Mutating an antibody Fv against a Corynebacterium SseB domain protein

The target is the SseB protein N-terminal domain-containing protein from Corynebacterium.

Target sequence, possibly a single domain (residues named without a prefix): MGILDSLRNLLGADAVPRLVDYPEELAMTEVDALEVHTAHITPDTKEILVIITLDPRAFRLAKSTTEPLRMTCGKNRPVTWIPVRKEALPALDPTLGWIIPLSPATREELSALDDDTAEVELKSVNVGLVVTEVVI

Starting Fv (H: for heavy and L: for light, each chain numbered sequentially): VH: EVQLVQSGAEVKKPGESLKISCKGSGYDFDSSFIGWVRQMPGKGLEWMGIINEARSFLRYSPSFQGQVTISADKSISTAYLQWSSLKASDTAMYYCAREDADSNKYTGFDYWGQGTLVTVSS VL: QSVLTQPPSVSGAPGQRVTISCTGSSSNIGDFNDVHWYQQLPGTAPKLLIYGNDDRPSGVPDRFSGSKSGTSASLAITGLQSEDEADYYCQSADIRLKRYVFGGGTKLTVL

Modelled complex:
């Protein structure tokens, strides 16, 4: 007995941030670099920092998208950027790959970044971005 | 070595409840999706749903939503499939299967349990 | 009305080559989703045979190979052996249906 209660709380409780609803419309783009790693934010929490390495064009698209956008790169898990009305957590989905919620605060934060940003840890969502030139 | 060990075969009557289990070992349970797959007698494989408790992720196939409950207990590396009221049409083999949730690539279901035969008859 | 369509059966003689097709659509195979293949020997659980369209797990012989093109995928088995007699399933993700989907399965008979 123990950790089953936390999952039930997640599925039915307001104590857990909302997951993003699945979009009805979805744009697609193949990009030249896209790789996701995760890290724990603190030793004692289950909060995860999602670290996305992506090419400069993918970065500019993520900054500017106003609709759900699924990015793919070869056989790597996709990253799907989804505009949302309220803050939500990143989540790994079997079909969409990593879902990155773009709340109004996150869209504002992204739009303020220079196009030549090399790396940043976003404040509005548990996401870090590493922008790398393509040659892998 | 990675293993998924399922609970034993069940013979039940319509209307009874049932909870079957899938215990994993040899891998990090928090880093895995556990999927449930139904195979009706003489038929193919049907994906029922998938869970990763550590990632707060749970999805059901629409065909099974409201029909079953998928849950997990990460403290004992165990996933569960549960019916509140069995029907004769629930007679099938039920498999659990693992997918690596930390891989940057899709790996498919790389490890499978041995299956749990559920027979529902009056 | 399977989301992924496979032939119900294929057959071949020992030593020959057979292929098993998996036909999908723009919302699954055609949407850059990988195809995985599973072998189910009689009376046993499925086993991963090919993942990521064309990759083999450790322990799977190189006479098994996979490919993907457009909205379709194919499993090829060369040097056919009697122990290859099994059911074979393709699997992909479908972003419109928001789920994993399996093909209907193909029974391989070794003559």
């Amino acid at each position: 007995m123990g950790i089953l209660d936390s999952l039930r709380n997640l599925l039915g409780a307001d104590a857990v941030p909302r997951l993003v609803d699945y979009p009805e419309e979805l744009a697609m783009t193949e990009v030249d670099a896209l790789e996701v790693h995760t890290a724990h934010i603190t030793p004692d929490t289950k909060e995860i920092l999602v670290i996305i390495t992506l090419d400069p064009r993918a970065f500019r698209l993520a900054k500017s998208t106003t609709e759900p956008l699924r990015m793919t790169c070869g056989k790597n898990r996709p990253v799907t950027w989804i505009p949302v009305r309220k803050e939500a957590l990143p989540a790994l989905d079997p079909t969409l790959g990593w879902i990155i919620p773009l709340s109004p605060a996150t869209r504002e934060e992204l739009s303020a970044l220079d196009d030549d940003t090399a790396e940043v840890e976003l404040k509005s969502v548990n996401v870090g971005l590493v922008v790398t030139e393509v040659v892998i | 070595e990675v293993q998924l060990v399922q609970s034993g075969a069940e013979v039940k009557k319509p209307g009874e409840s049932l909870k079957i289990s899938c215990k994993g070992s040899g891998y990090d349970f928090d880093s895995s999706f556990i999927g449930w797959v139904r195979q009706m007698p003489g038929k193919g494989l049907e994906w029922m749903g998938i869970i990763n408790e550590a990632r707060s992720f749970l999805r059901y196939s629409p065909s099974f939503q409201g029909q079953v409950t998928i849950s997990a207990d990460k403290s004992i590396s165990t996933a569960y499939l549960q019916w509140s009221s069995l029907k004769a049409s629930d007679t099938a083999m039920y498999y659990c299967a693992r997918e690596d949730a930390d891989s940057n690539k899709y790996t498919g279901f790389d490890y499978w349990g041995q299956g749990t035969l559920v027979t529902v008859s009056s | 009305q399977s989301v992924l369509t496979q032939p119900p059966s294929v057959s071949g003689a020992p030593g020959q080559r057979v292929t098993i097709s998996c036909t999908g659509s723009s919302s699954n195979i055609g949407d850059f989703n990988d195809v995985h293949w599973y072998q189910q020997l009689p009376g046993t659980a499925p086993k991963l045979l090919i993942y990521g369209n064309d990759d083999r797990p450790s322990g799977v012989p190189d006479r098994f190979s996979g490919s993907k093109s457009g909205t379709s995928a194919s499993l090829a088995i060369t040097g056919l052996q009697s122990e290859d007699e099994a059911d074979y399933y393709c699997q992909s993700a479908d972003i419109r249906l928001k789920r994993y989907v399996f093909g209907g399965g193909t029974k391989l008979t070794v003559l």

However plausible they seem, the structures and binding effects described here are computed predictions, not measurements.

What does L:D34N do to the starting design, where this CDR-L1 aspartate only grazes Lys75? The mutant is predicted to be strongly advantageous and becomes the incumbent, the design on which further mutations are made. The asparagine also just grazes Lys75, but the pose shifts. H:Phe33 meets Pro94, H:Arg59 hydrogen-bonds to Thr95, and L:Tyr100 replaces H:Tyr106 in bonding to the Pro94 backbone, while contacts with Leu92 and Arg70 are lost. Since L:Asp54 and L:Asp55 already pair with Lys75, another carboxylate may have cost more to bury than it returned.

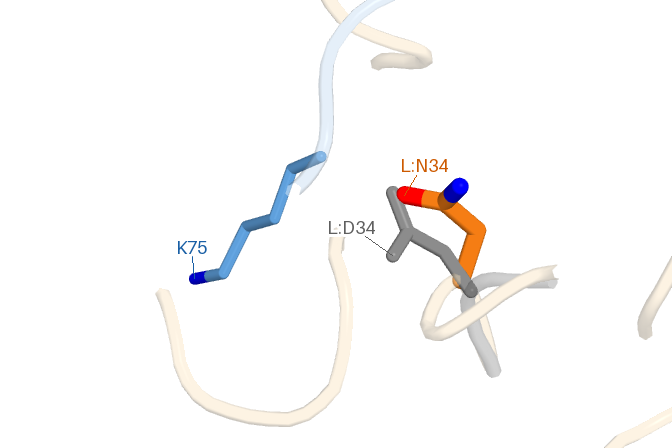
L:D34N beside Lys75, with the old side chain gray, the new one orange and the target blue. In every panel, a dashed line is a polar contact in that particular model; a bond that most other predictions lack is treated as absent in the text.

L:Ala93 in CDR-L3 rests against Thr95, so how does the bulkier L:A93I fare? It is predicted to be tolerated, and the incumbent stays. Isoleucine touches the same threonine and finds no new partner, while L:Ile95 leaves Leu96 and L:Tyr100 loses its bond to Pro94.

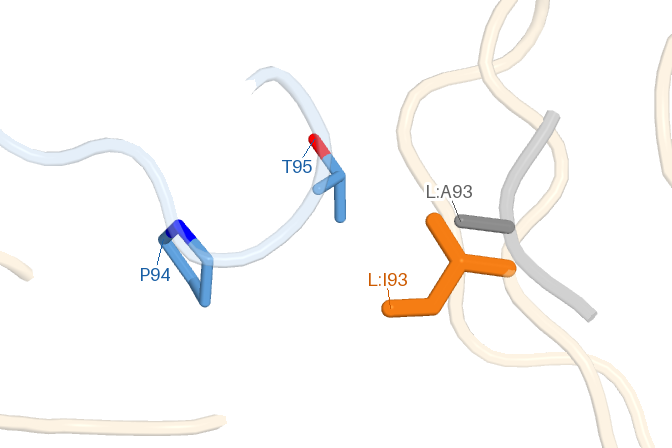
L:A93I with Pro94 and Thr95.

In CDR-H2, H:Leu58 has no lasting target contact, whereas H:Arg59 forms a salt bridge with Asp93 and a hydrogen bond to Thr95. What follows from H:L58I/R59N? The pair is expected to hurt and is dropped. The isoleucine brushes Val16 and H:Arg55 gains a bond to Thr38, but the short, neutral asparagine holds neither of the arginine's partners. That loss is the likelier cause, though the two mutations are not separated.

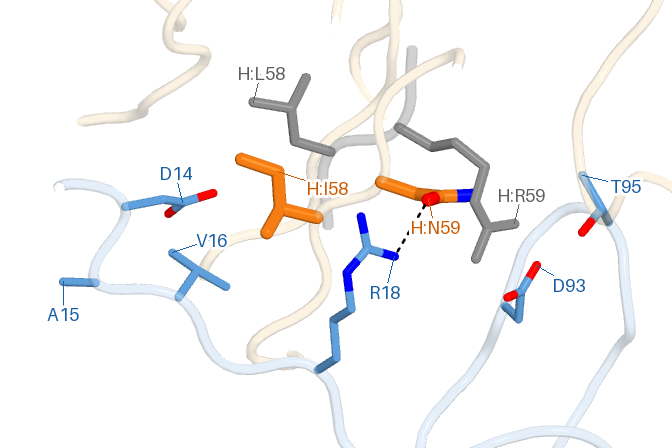
H:L58I/R59N with Val16, Asp93 and Thr95.

H:Ser103 in CDR-H3 hydrogen-bonds to Arg77 through its backbone. What is the effect of H:S103P? The predicted effect is positive, and this mutant becomes the incumbent. Proline nestles against Val36 and Trp98, and its backbone bonds to Trp98. Its nonpolar ring probably suits these hydrophobic strand residues and may also steady the loop.

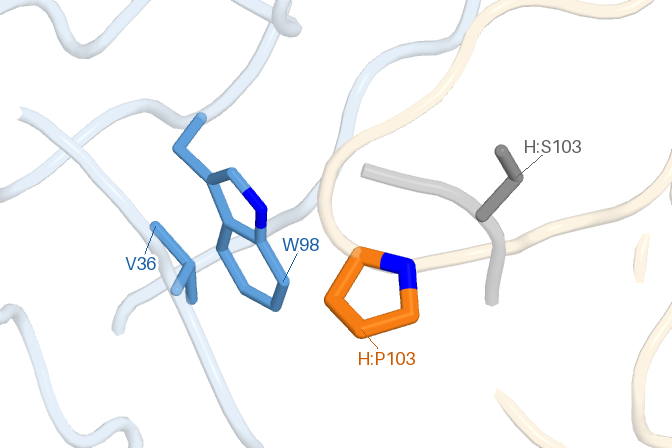
H:S103P with Val36 and Trp98, the old binder overlaid on the new pose.

How does H:A101V/P103S compare, enlarging an alanine that skims Arg77 and Leu92 while removing the proline from Val36 and Trp98? It is inferior by the score and is set aside. In a shifted pose, valine reaches Leu92, but serine only brushes Arg77, and H:Asp102 loses its backbone bond to that arginine. The added contact apparently cannot make up for the proline.

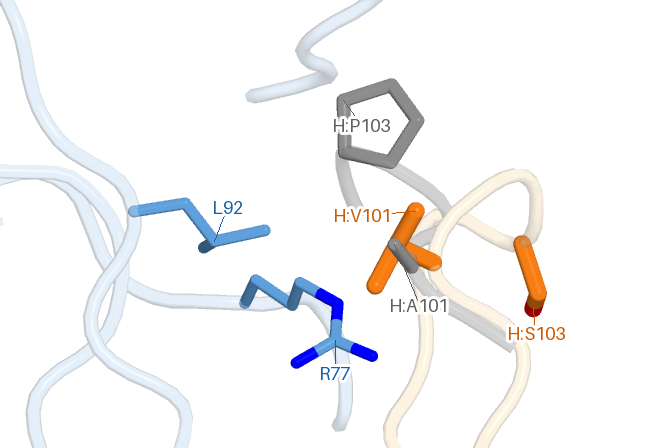
H:A101V/P103S with Arg77 and Leu92, the old binder overlaid on the new pose.

H:Arg55 in CDR-H2 has glancing contacts with Ile48, Leu92 and Trp98. What comes of H:R55S? The predicted effect is neutral, so the incumbent stands. Serine lies against Leu4 instead, and the arginine's length and charge seem to contribute little.

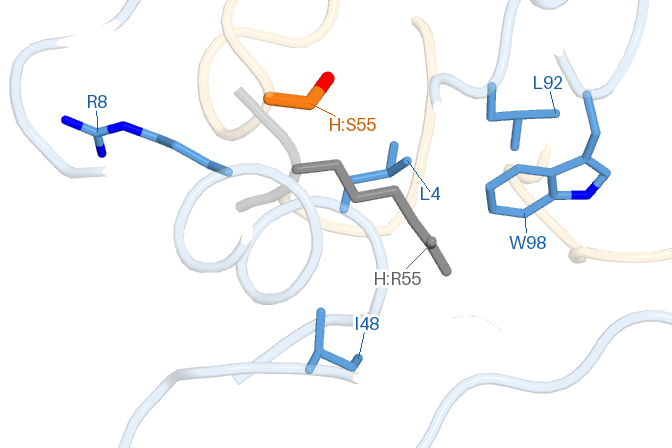
H:R55S with Leu4, Ile48, Leu92 and Trp98.

What about L:I95L, which reshapes a CDR-L3 side chain lying against Met28, Arg70 and Leu96? It is predicted to be tolerated but is not adopted. Leucine keeps Arg70 and Leu96 and gives up Met28, suggesting that either aliphatic shape serves.

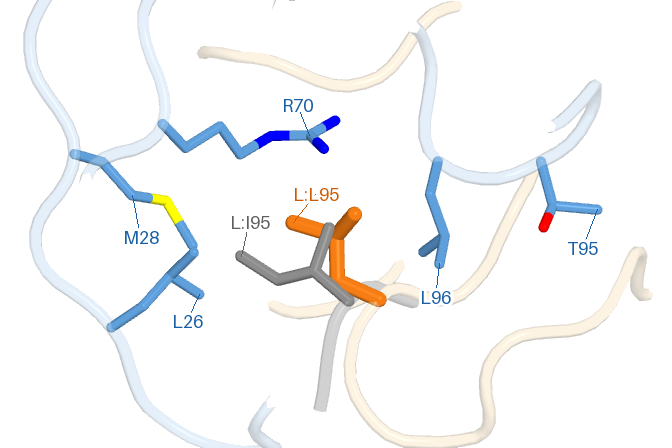
L:I95L with Met28, Arg70 and Leu96.

The backbone of H:Asp100 bonds to Arg77, and L:Asp54 in CDR-L2 forms a salt bridge with Lys75. What happens when H:D100N/L:D54A removes both charges? The mutant is predicted to be severely damaging and is discarded. Asparagine preserves the backbone bond, but alanine loses Lys75, as does the backbone of L:Gly52. Contacts with Val36 and Tyr22 also lapse. A looser hold on Lys75 is a plausible cause, although neither mutation is tested alone.

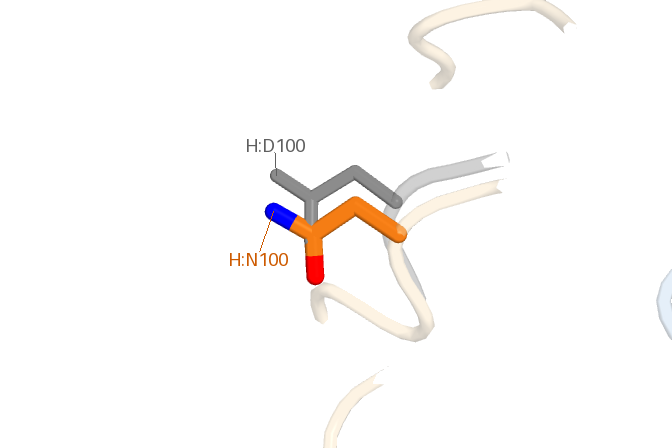
H:D100N, with no target residue near enough to draw.

H:R59Y puts an aromatic ring where arginine engages Asp93 and Thr95. Which way does the prediction move? The predicted effect is negative, and arginine is retained. Tyrosine makes only slight contact with Arg18 and Pro94, and although H:Phe57 regains Leu92, both H:Phe33 and H:Ile50 come away from Pro94. Bulk seems a poor substitute for a positive charge facing Asp93.

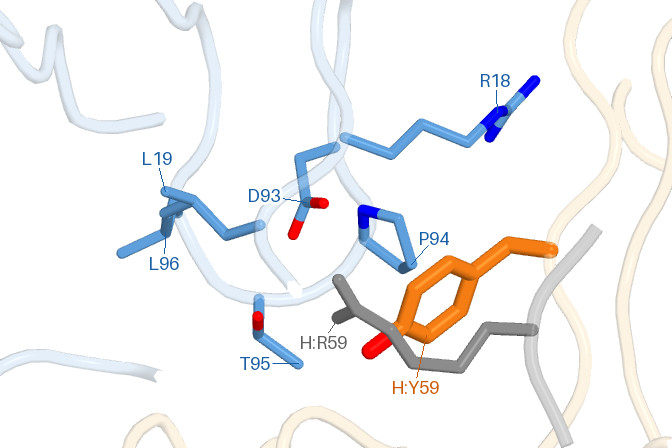
H:R59Y with Arg18, Asp93, Pro94 and Thr95.

With H:Pro103 seated against Val36 and Trp98, what does H:P103Q bring? It is inferior by the score, so proline stays. Glutamine keeps both contacts and the backbone bond to Trp98, and even adds a hydrogen bond to Thr38. The contacts do not explain the result; perhaps proline's rigidity matters.

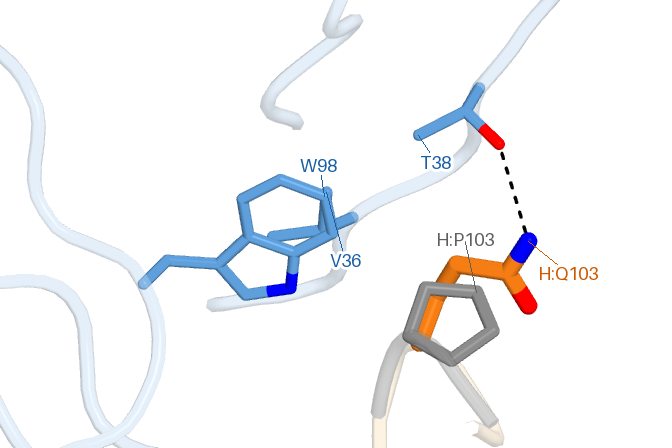
H:P103Q with Val36, Thr38 and Trp98.

H:Ile50 in CDR-H2 leans on Pro94, and H:Asp100 meets Arg77 through its backbone. Where does H:I50V/D100R land? It is about level by the score, leaving the incumbent in place. Valine scarcely reaches Pro94, while arginine keeps the backbone bond. A main-chain contact can survive a charge reversal, which hints that L:D54A was the costly half of the earlier pair.

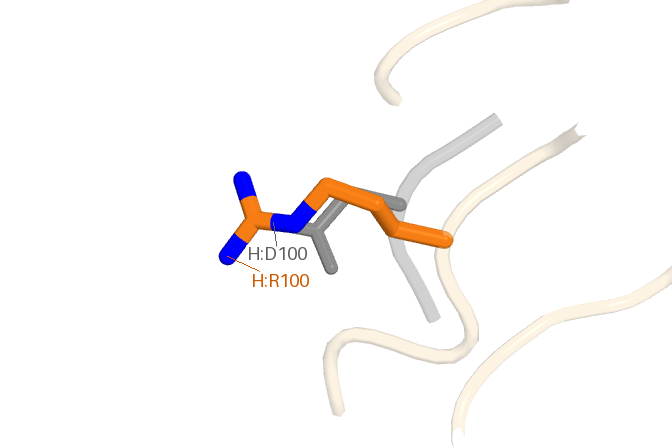
H:D100R, with no target residue in drawing range.

H:Tyr106 in CDR-H3 lies against Arg77 and Pro78, and L:Phe32 in CDR-L1 against Met28, Glu30 and Thr72. What results when H:Y106D/L:F32G removes both rings? The change is expected to help, and the mutant becomes the incumbent. The aspartate only skims Lys75 and Arg77, and the glycine Gly74. Elsewhere, H:Trp47 gains Thr95, H:Pro103 gains His37 and H:Asn104 bonds to Asn76, though it leaves Val36. Less bulk may let neighbors settle in, and an acid may suit this basic patch, but neither mutation can be credited alone.

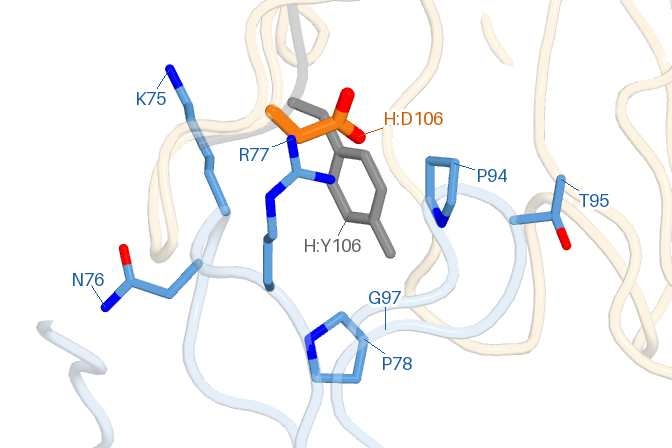
H:Y106D with Lys75, Asn76, Arg77 and Pro78.

In this incumbent, the H:Lys105 backbone bonds to Arg77, while L:Asn34 touches Lys75 and bonds to its backbone. How does H:K105P/L:N34D fare? The predicted effect is strongly negative, and neither mutation is kept. The pose shifts and both hydrogen bonds vanish, along with those from H:Pro103 to Trp98 and H:Asn104 to Asn76. Aspartate cannot donate a hydrogen bond as asparagine does, consistent with the first mutant, and the added proline may also distort CDR-H3.

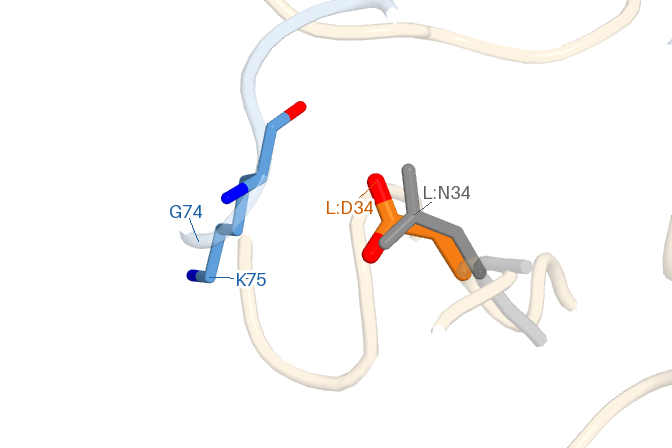
L:N34D with Gly74 and Lys75.

What of H:R59K/L:N33R, which changes both the partner of Asp93 and Thr95 and a CDR-L1 asparagine bonded to Arg70? It is predicted to be tolerated, without displacing the incumbent. Lysine keeps the salt bridge and hydrogen bond, supporting the case for a cation there. L:Arg33 sits near the like-charged Arg70, but its bond to the Thr95 backbone may offset the repulsion.

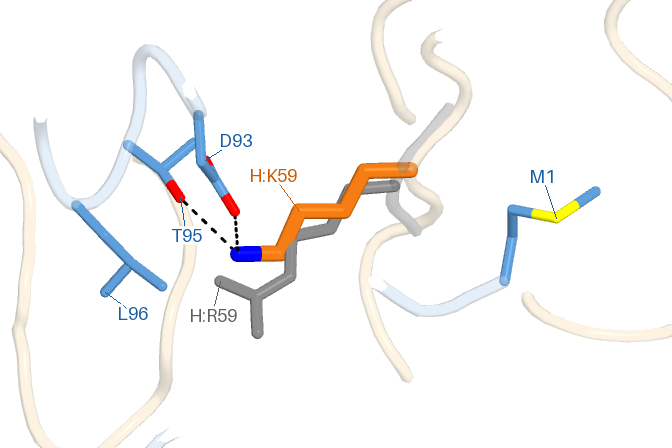
H:R59K with Asp93, Thr95 and Leu96.

L:Asp31 in CDR-L1 touches Met28 and forms a salt bridge with Arg70. What does L:D31G do? It is expected to make little difference, and the incumbent holds. Glycine loses both interactions but bonds to Arg70 through its backbone. That may be compensation enough, since salt bridges often yield little once desolvation is paid for.

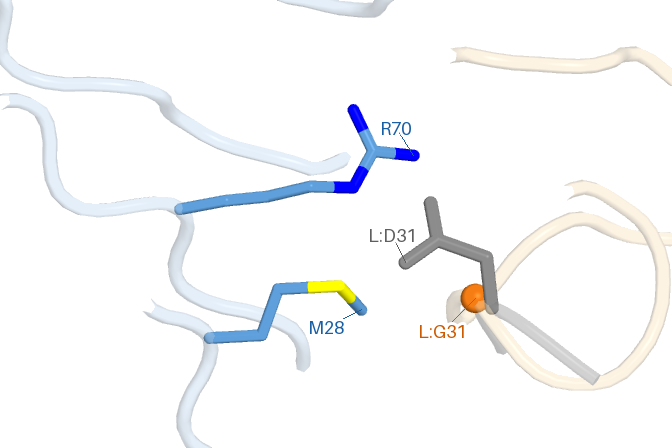
L:D31G with Met28 and Arg70.

H:Pro103 now contacts Val36, His37 and Trp98, and L:Asn33 bonds to Arg70. How does H:P103F/L:N33D compare? It is far inferior by the score and is rejected. Aspartate forms a salt bridge with Arg70, but phenylalanine leaves the proline's site and makes only a backbone bond to Arg77. The pose shifts, parting H:Phe33 from Pro94 and H:Trp47 from Thr95. The other replacements of this proline point to its loss as a cause, though L:N33D may contribute.

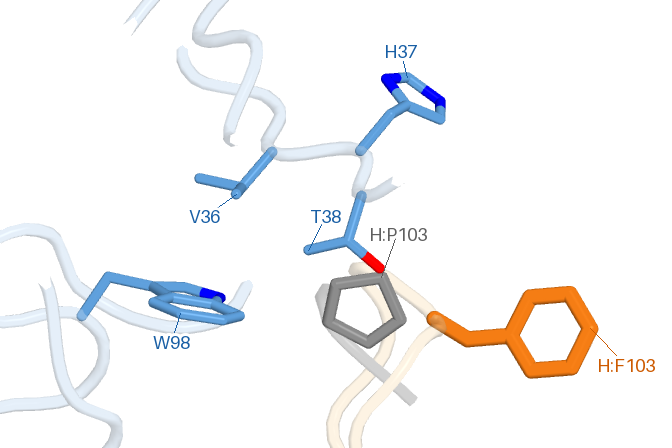
H:P103F with Val36, His37, Thr38 and Trp98.

The best design overall carries H:S103P/Y106D and L:F32G/D34N. It is far superior to the start by the score, and its interface is predicted with confidence.

Final sequence: VH: EVQLVQSGAEVKKPGESLKISCKGSGYDFDSSFIGWVRQMPGKGLEWMGIINEARSFLRYSPSFQGQVTISADKSISTAYLQWSSLKASDTAMYYCAREDADPNKDTGFDYWGQGTLVTVSS VL: QSVLTQPPSVSGAPGQRVTISCTGSSSNIGDGNNVHWYQQLPGTAPKLLIYGNDDRPSGVPDRFSGSKSGTSASLAITGLQSEDEADYYCQSADIRLKRYVFGGGTKLTVL

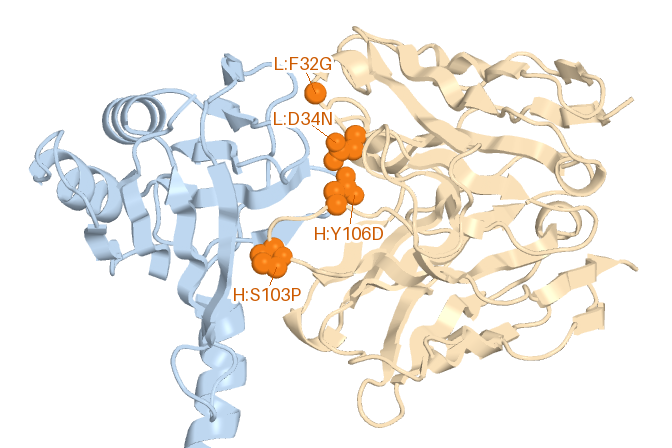
The final complex, with the target pale blue, the binder pale orange and side chains that differ from the start as orange spheres.

The predictions favor a binder that holds three neighboring patches. At Lys75 to Arg77, they favor acids at L:54 and L:55, a neutral amide at L:34, and a CDR-H3 that offers Arg77 backbone hydrogen bonds and the charge of H:Glu99, with H:Asn104 bonding to Asn76. At Val36, His37 and Trp98, they favor a compact, rigid proline at H:103. At Asp93 to Thr95, they favor arginine or lysine at H:59, with the rings of H:Phe33, H:Trp47, H:Phe57 and L:Tyr100 around Pro94 and Thr95.

Aspartate at H:106 and glycine at L:32 are favored as a pair over the aromatic residues they replace. There is latitude at H:50, H:55, H:100, L:31, L:93 and L:95. The predictions argue against aspartate at L:34, a neutral residue at H:59 and replacing H:Pro103, and, on evidence from paired mutations only, against removing the L:54 acid or placing proline at H:105.